Changes to an antibody Fv directed at an HTH cro/C1-type domain-containing protein

The target is an HTH cro/C1-type domain-containing protein, or one domain of it: MVKPTRVTNSIRIIREGAGLTQAELAAQIGVTRQTLIAIEQGKYSPSLELAFQIARVFAVGLDDIFQYPADPSAKERS

The starting Fv, with heavy and light chains each numbered sequentially: VH: EVQLQQSGPELVKPGASVKISCKASGYVYKLTVFNWVKQSHGKSLEWIGNIKLLDGSTSYNQKFKGKATLTVDKSSTTAYMELRSLTSEDSAVYYCTRGTEGFPGFRYWGQGTTLTVSS VL: DIVMTQSHKFMSTSVGDRVSITCKASQDISNALAWYQQKPGQSPKLLIYSASDRYTGVPDRFTGSGSGTDFTFTISSVQAEDLAVYYCQQEYSEPYTFGGGTKLEIK

The two are predicted to dock like this:
Amino acid sequence: MVKPTRVTNSIRIIREGAGLTQAELAAQIGVTRQTLIAIEQGKYSPSLELAFQIARVFAVGLDDIFQYPADPSAKERS
Amino acid sequence: EVQLQQSGPELVKPGASVKISCKASGYVYKLTVFNWVKQSHGKSLEWIGNIKLLDGSTSYNQKFKGKATLTVDKSSTTAYMELRSLTSEDSAVYYCTRGTEGFPGFRYWGQGTTLTVSS
Amino acid sequence: DIVMTQSHKFMSTSVGDRVSITCKASQDISNALAWYQQKPGQSPKLLIYSASDRYTGVPDRFTGSGSGTDFTFTISSVQAEDLAVYYCQQEYSEPYTFGGGTKLEIK
Repeated sequence: MVKPTRVTNSIRIIREGAGLTQAELAAQIGVTRQTLIAIEQGKYSPSLELAFQIARVFAVGLDDIFQYPADPSAKERS
Repeated sequence: EVQLQQSGPELVKPGASVKISCKASGYVYKLTVFNWVKQSHGKSLEWIGNIKLLDGSTSYNQKFKGKATLTVDKSSTTAYMELRSLTSEDSAVYYCTRGTEGFPGFRYWGQGTTLTVSS
Repeated sequence: DIVMTQSHKFMSTSVGDRVSITCKASQDISNALAWYQQKPGQSPKLLIYSASDRYTGVPDRFTGSGSGTDFTFTISSVQAEDLAVYYCQQEYSEPYTFGGGTKLEIK
């Protein structure tokens, strides 16, 4: 899974609000620190399993962490 | 951005009480723990106690039981410390900190509140 | 209460030097030790937790080591901005206690 993603996320914001380091969150969800950094930067989407694990760490819903932005062209049609 | 903003300096007379506030801003995780720390002039740091945001449960250093009372307002994400029966020995800078249950270290610190008890 | 002892109250050093600050616990605290930096006029800032883990944004020149009762905090190449008081703290058992602090002076 190495293709670009439109999925955006708020993982860094939520992680920093909880005071966790990248290494700590990575350990909680069973990935390397480098993998978490790439996910936070939006370089690729996590698997559905991993996305739910992140949501469970913070006891929030997927929509609180991940977003799929509106189609950029949709604004021009209205 | 994660911030802790404490209430301003207090100058009070012996025997009075004071209530210091500590407002958390940015994303405030539900398992947040607020710790309070005293620093007397030219001296080390003393842990006063902590309070959990989720259920308001507290833990106190025995030295400060009867002196300090910790509360929290979940809706404003603000922690409070009330110090009662003030004496000159209570004059210090008081810090609040913000961390997460199960994760070590006092990770975020307020700017400190200077309390001066003078007749 | 667990007593945390920093044997040196003051240390003087020069930019570029290596300096080590020690902290001794009155009983075994495993790795439940943190190091804080307090610059003049500022709040303490977490540098090291769990004896050796650097917190977010802490430069590589700051390291911690040790376990049990004997702990060391090292600055590998001191910078002018490292002028501060350094405190160790145990989180093994309540009440959480701090060392007396070591003031690092830069010549």

All structures here are models, and every effect on binding is a prediction drawn from them, not a measurement.

Q: Light Tyr49, a framework residue, lies against target Thr21 and Glu24 and hydrogen-bonds to Glu24. True or false: changing light Tyr49 to Asp would boost predicted affinity.

A: False; predicted affinity falls sharply. The mutant cannot be placed reliably on the target. Asp probably fails to replace the ring's broad contact, and it brings a negative charge toward an already negative Glu24. The starting design remains the reference, the best so far and the basis for the next mutant.

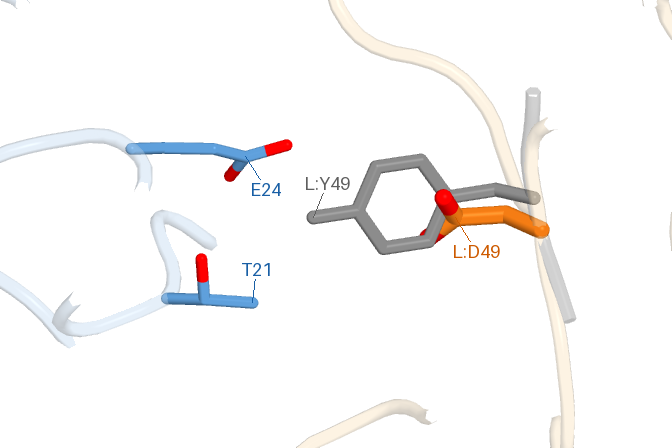
Light Tyr49 to Asp near target Thr21 and Glu24, with the old side chain gray, the new one orange and target residues blue. Dashes in these pictures mark polar contacts in a single prediction; the text counts only contacts that most of the models share.

Q: Heavy Pro104, in CDR-H3, has no consistent contact with the target. Is the modeled interaction likely to be reinforced by changing heavy Pro104 to Thr?

A: No, likely undermined, and the model no longer settles on a dependable binding position. Lost contacts cannot explain this. Proline restricts the backbone, so it may help hold the loop in shape for its neighbors. Pro104 stays.

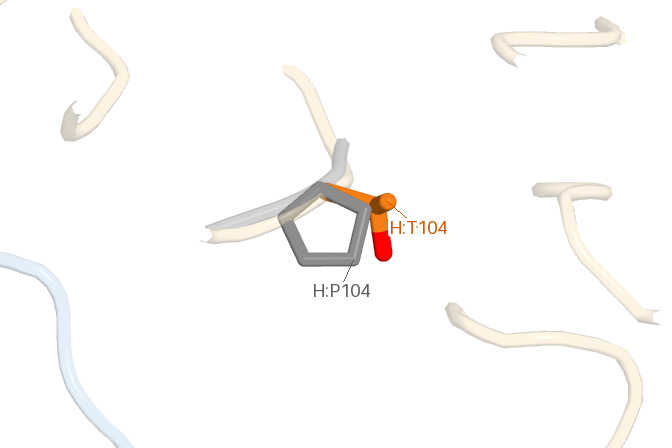
Heavy Pro104 to Thr, with no target residue near enough to draw.

Q: Heavy Leu31, in CDR-H1, also lacks a steady contact. Will changing heavy Leu31 to Lys let the binder engage the target more strongly in the model?

A: No, about as strongly. Lys finds no lasting partner either, which probably explains why swapping a hydrophobic side chain for a charged one matters little here. The reference is unchanged.

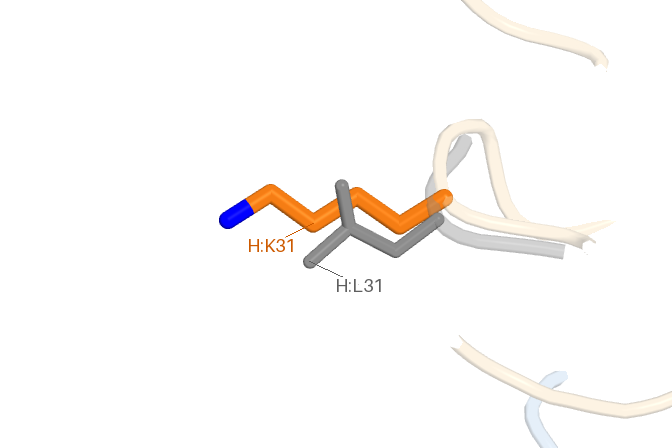
Heavy Leu31 to Lys, with no target residue within drawing range.

Q: Heavy Tyr29, in CDR-H1, rests on target Ala18 and Phe58 and hydrogen-bonds to the backbone of Val57. Is the heavy Tyr29 to Asn mutant predicted to bind worse?

A: No, it is predicted to bind better, and it becomes the reference. Asn29 only grazes target Gly17 and Ala18, but the surroundings adjust. Heavy Lys30 gains a hydrogen bond to the target Ala59 backbone, and light Tyr55 settles against target Gly19. Meanwhile heavy Tyr27 loses touch with target Gly17, and heavy Phe103 with target Glu24. Asn's own contacts do not account for the gain; removing the bulky ring may let the loop sit more comfortably.

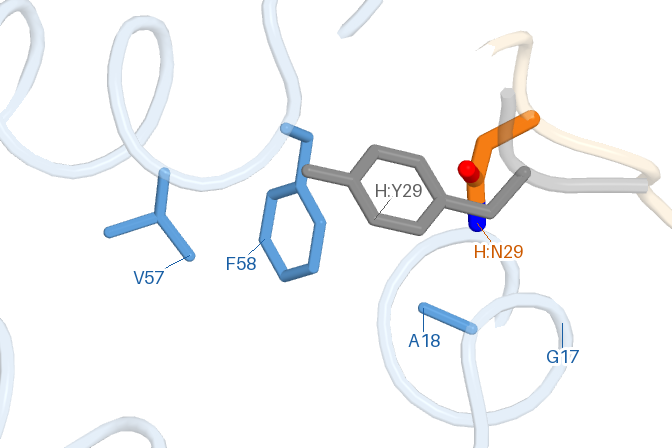
Heavy Tyr29 to Asn, shown with target Gly17, Ala18, Val57 and Phe58.

Q: With Asn29 in place, heavy Leu31 brushes target Val57 and Ala59. Sort heavy Leu31 to Lys into one of three predicted bins: stronger binder, weaker binder, or no change.

A: No appreciable change is predicted. Lys brushes the same two residues, while heavy Lys30 stops packing against target Ala59. Position 31 seems too loosely engaged in this design for the swap to count, and it is not kept.

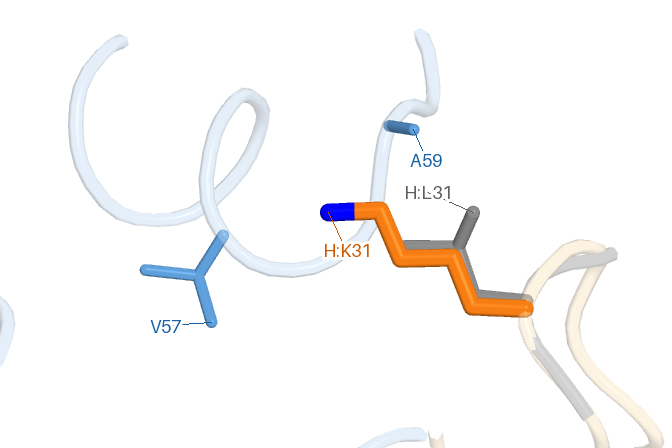
Heavy Leu31 to Lys beside target Val57 and Ala59.

Q: Heavy Thr100, in CDR-H3, hydrogen-bonds to the backbone of target Ala18. True or false: changing heavy Thr100 to Phe would raise computed affinity.

A: True, computed affinity goes up. The hydrogen bond is gone, as is the contact between heavy Val2 and target Glu16, but the ring now lies against target Ala18, Leu20 and Phe58. Covering this hydrophobic patch is probably worth more than the polar contact it replaces. The mutant, carrying Asn29 and Phe100, becomes the reference.

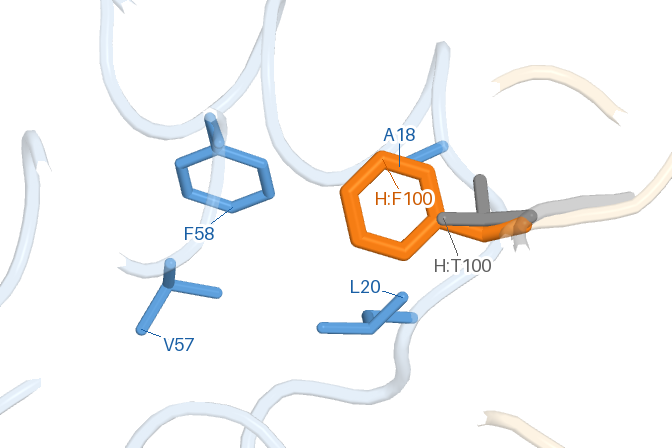
Heavy Thr100 to Phe among target Ala18, Leu20, Val57 and Phe58.

Q: Next door in CDR-H3, heavy Gly99 makes only glancing contact with target Ala18. Is changing heavy Gly99 to Ile likely to reinforce the predicted interaction?

A: No, the prediction is a weaker interaction. Despite its size, Ile makes no steady target contact. A branched side chain may crowd the loop or forbid a backbone shape that glycine allows. Gly99 is retained.

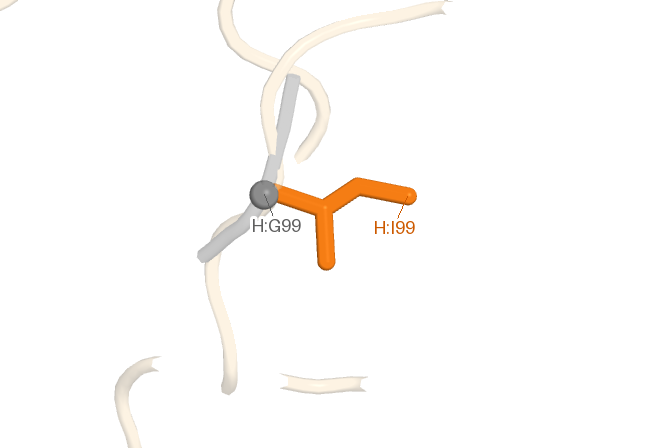
Heavy Gly99 to Ile, with no target residue close enough to appear.

Q: Light Thr56, in CDR-L2, just reaches target Thr21. Will changing light Thr56 to Asp let the modeled binder engage more strongly?

A: No, about as strongly in the model. Asp does form a salt bridge with target Arg15 and packs against Thr21. At the rim of an interface, however, such a bridge may only repay the cost of taking the charges partly out of water. The change is not carried forward.

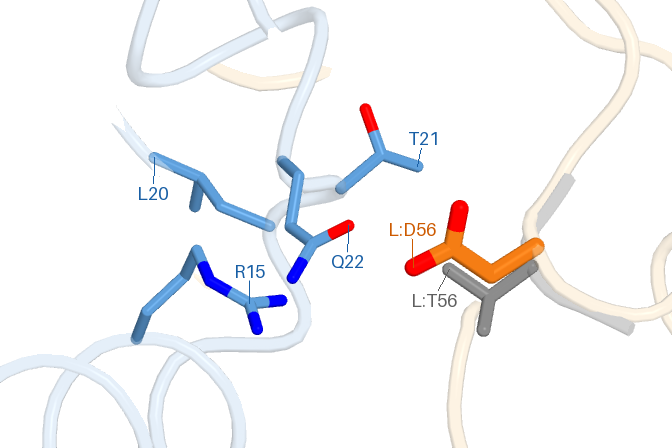
Light Thr56 to Asp, with target Arg15, Leu20, Thr21 and Gln22.

Q: Heavy Tyr27, in CDR-H1, leans on the helical target residues Ile13 and Ile14. Is the heavy Tyr27 to Leu mutant expected to bind worse?

A: Yes, it is expected to bind far worse, and no trustworthy arrangement of the complex emerges. Leu is hydrophobic too, so that property alone seems insufficient. The reach and flat face of the ring probably matter against these isoleucines. Tyr27 stays.

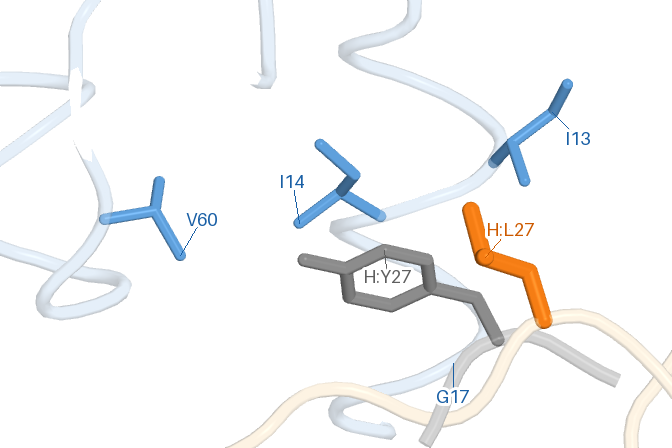
Heavy Tyr27 to Leu near target Ile13, Ile14, Gly17 and Val60.

Q: In the current reference, heavy Leu31 sits against target Ala59. Where does heavy Leu31 to Phe belong in the predictions: stronger binder, weaker binder, or no change?

A: A much weaker binder is predicted, with no well-defined placement on the target. A wide, rigid ring may not fit beside this target loop, where the more flexible Leu and Lys have been tolerated. The reference stands.

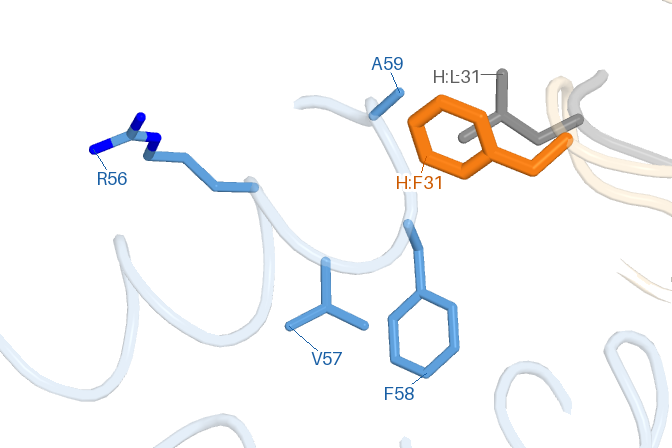
Heavy Leu31 to Phe, overlaid on the reference pose, with target Arg56, Val57, Phe58 and Ala59.

Q: Heavy Arg98, in CDR-H3, hydrogen-bonds to the backbone of target Gly17. True or false: changing heavy Arg98 to Gly would improve predicted affinity.

A: False; predicted affinity drops steeply, and the binding position becomes uncertain. Gly17 lies near the end of a helix, where free backbone carbonyls suit a positively charged hydrogen-bond donor. Glycine probably forfeits that bond and may also loosen the base of the loop. Arg98 is kept.

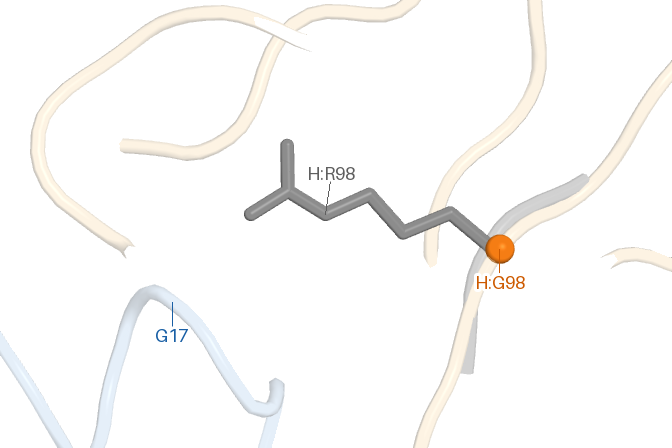
Heavy Arg98 to Gly, superimposed on the reference pose, with target Gly17.

Q: Heavy Arg107, in CDR-H3, packs against target Gly19, hydrogen-bonds to its backbone and forms a salt bridge with Glu24. Is the computed interaction likely to be reinforced by changing heavy Arg107 to Tyr?

A: No, likely severely undermined. The model finds no convincing way to dock the mutant. Tyr cannot make the salt bridge, and its stiff ring is probably a poor substitute for a long side chain serving both the target loop and Glu24. Arg107 remains.

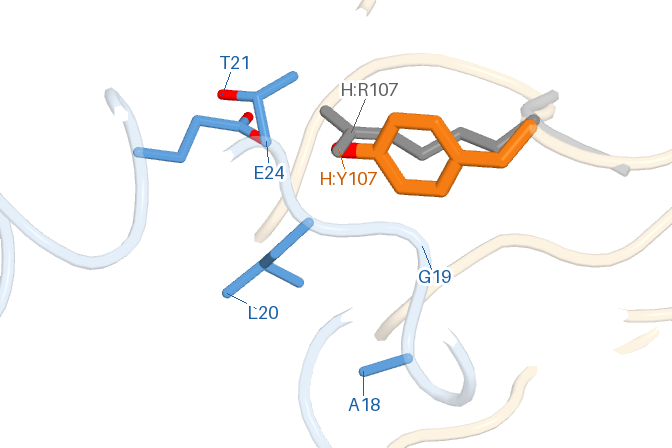
Heavy Arg107 to Tyr, laid onto the reference pose, with target Ala18, Gly19, Leu20, Thr21 and Glu24.

Q: The reference carries heavy Asn29 and Phe100, and its heavy Leu31 contacts target Ala59. In this setting, will heavy Leu31 to Lys let the binder engage more strongly in the model?

A: Yes, more strongly in the model, and this mutant becomes the reference. Lys rests on Ala59 just as Leu does, so the contacts do not explain the gain. Its flexible stem may preserve the packing while its charged tip faces water. Since the same change is neutral in both earlier backgrounds, the benefit seems to depend on context.

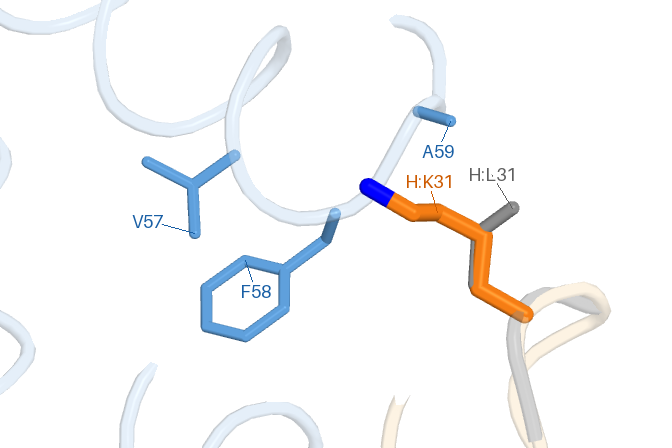
Heavy Leu31 to Lys alongside target Val57, Phe58 and Ala59.

Q: Heavy Tyr108, in CDR-H3, hydrogen-bonds to the backbone of target Glu16 and lies against Gly19. Is the heavy Tyr108 to Leu mutant predicted to bind worse?

A: Yes, far worse by prediction. Leu holds no steady contact with the target, and a new contact between heavy Phe100 and target Val57 does not compensate. Tyr probably suits this spot because its ring can lie flat on a glycine while its hydroxyl reaches the backbone. Tyr108 stays.

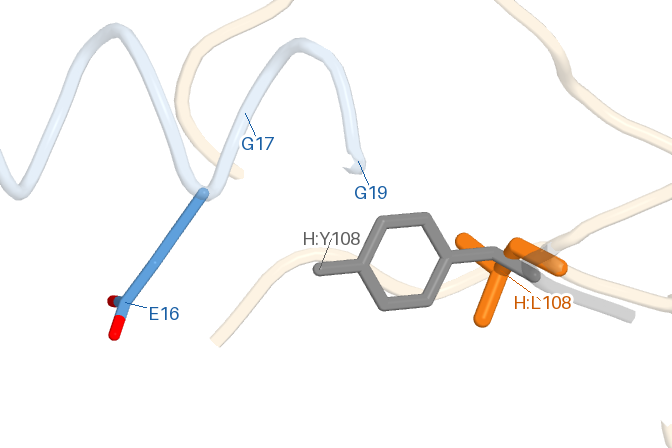
Heavy Tyr108 to Leu near target Glu16, Gly17 and Gly19.

Q: Heavy Phe100 covers target Ala18, Leu20 and Phe58. Sort heavy Phe100 to Ala by its predicted effect: stronger binder, weaker binder, or no change.

A: A far weaker binder is predicted, and the complex loses its well-defined arrangement. A methyl group probably can neither cover the patch as Phe does nor supply the side-chain hydrogen bonding available to Thr. Phe100 is retained.

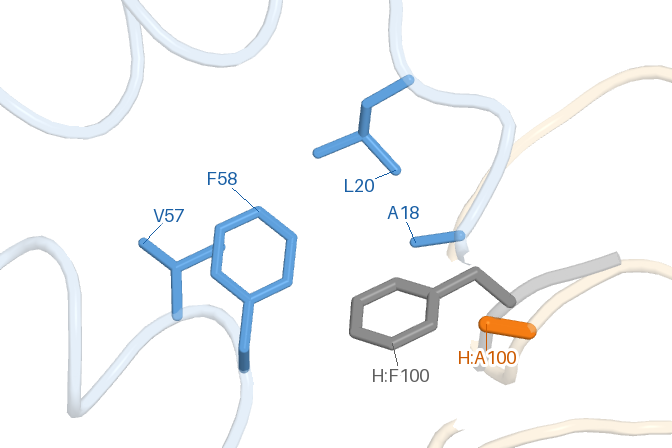
Heavy Phe100 to Ala, placed on the reference pose, with target Ala18, Leu20, Val57 and Phe58.

The best design overall carries three heavy-chain changes: Tyr29 to Asn, Thr100 to Phe and Leu31 to Lys. It is predicted to bind far better than the starting design, with a confidently modeled interface.

Its sequence is: VH: EVQLQQSGPELVKPGASVKISCKASGYVNKKTVFNWVKQSHGKSLEWIGNIKLLDGSTSYNQKFKGKATLTVDKSSTTAYMELRSLTSEDSAVYYCTRGFEGFPGFRYWGQGTTLTVSS VL: DIVMTQSHKFMSTSVGDRVSITCKASQDISNALAWYQQKPGQSPKLLIYSASDRYTGVPDRFTGSGSGTDFTFTISSVQAEDLAVYYCQQEYSEPYTFGGGTKLEIK

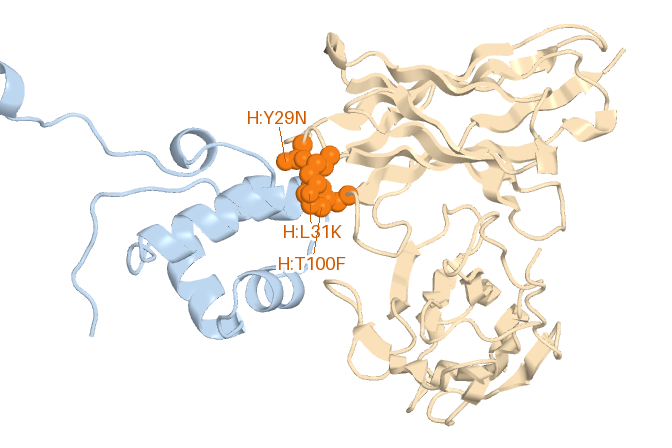
The final complex, with the target pale blue, the binder pale orange and the side chains that differ from the start as orange spheres.

The predictions favor a binder that grips the end of the target helix and the loop after it, from Glu16 to Gly19, through backbone hydrogen bonds. Heavy Arg98, heavy Arg107, heavy Tyr108 and light Tyr55 supply these. Target Glu24 is best met by a positive charge and a hydrogen-bond donor, here heavy Arg107 and light Tyr49.

Hydrophobic surfaces call for aromatic rings: heavy Tyr27 on target Ile13 and Ile14, and heavy Phe100 on target Ala18, Leu20 and Phe58. Heavy Phe103 also contacts target Leu20 and Gln28, though its contribution is untested. Beside target Phe58 and Ala59, the models prefer small or flexible polar side chains. In the final design, heavy Asn29 and Lys30 hydrogen-bond to the backbone there, and heavy Lys31 rests on Ala59.

The predictions argue against an acid facing target Glu24, rings at heavy 29 or 31, shrinking the aromatic anchors, and replacing either CDR-H3 arginine. They also favor keeping heavy Gly99 and Pro104, which may shape the loop despite having little or no target contact. An added salt bridge to target Arg15 brings no predicted gain.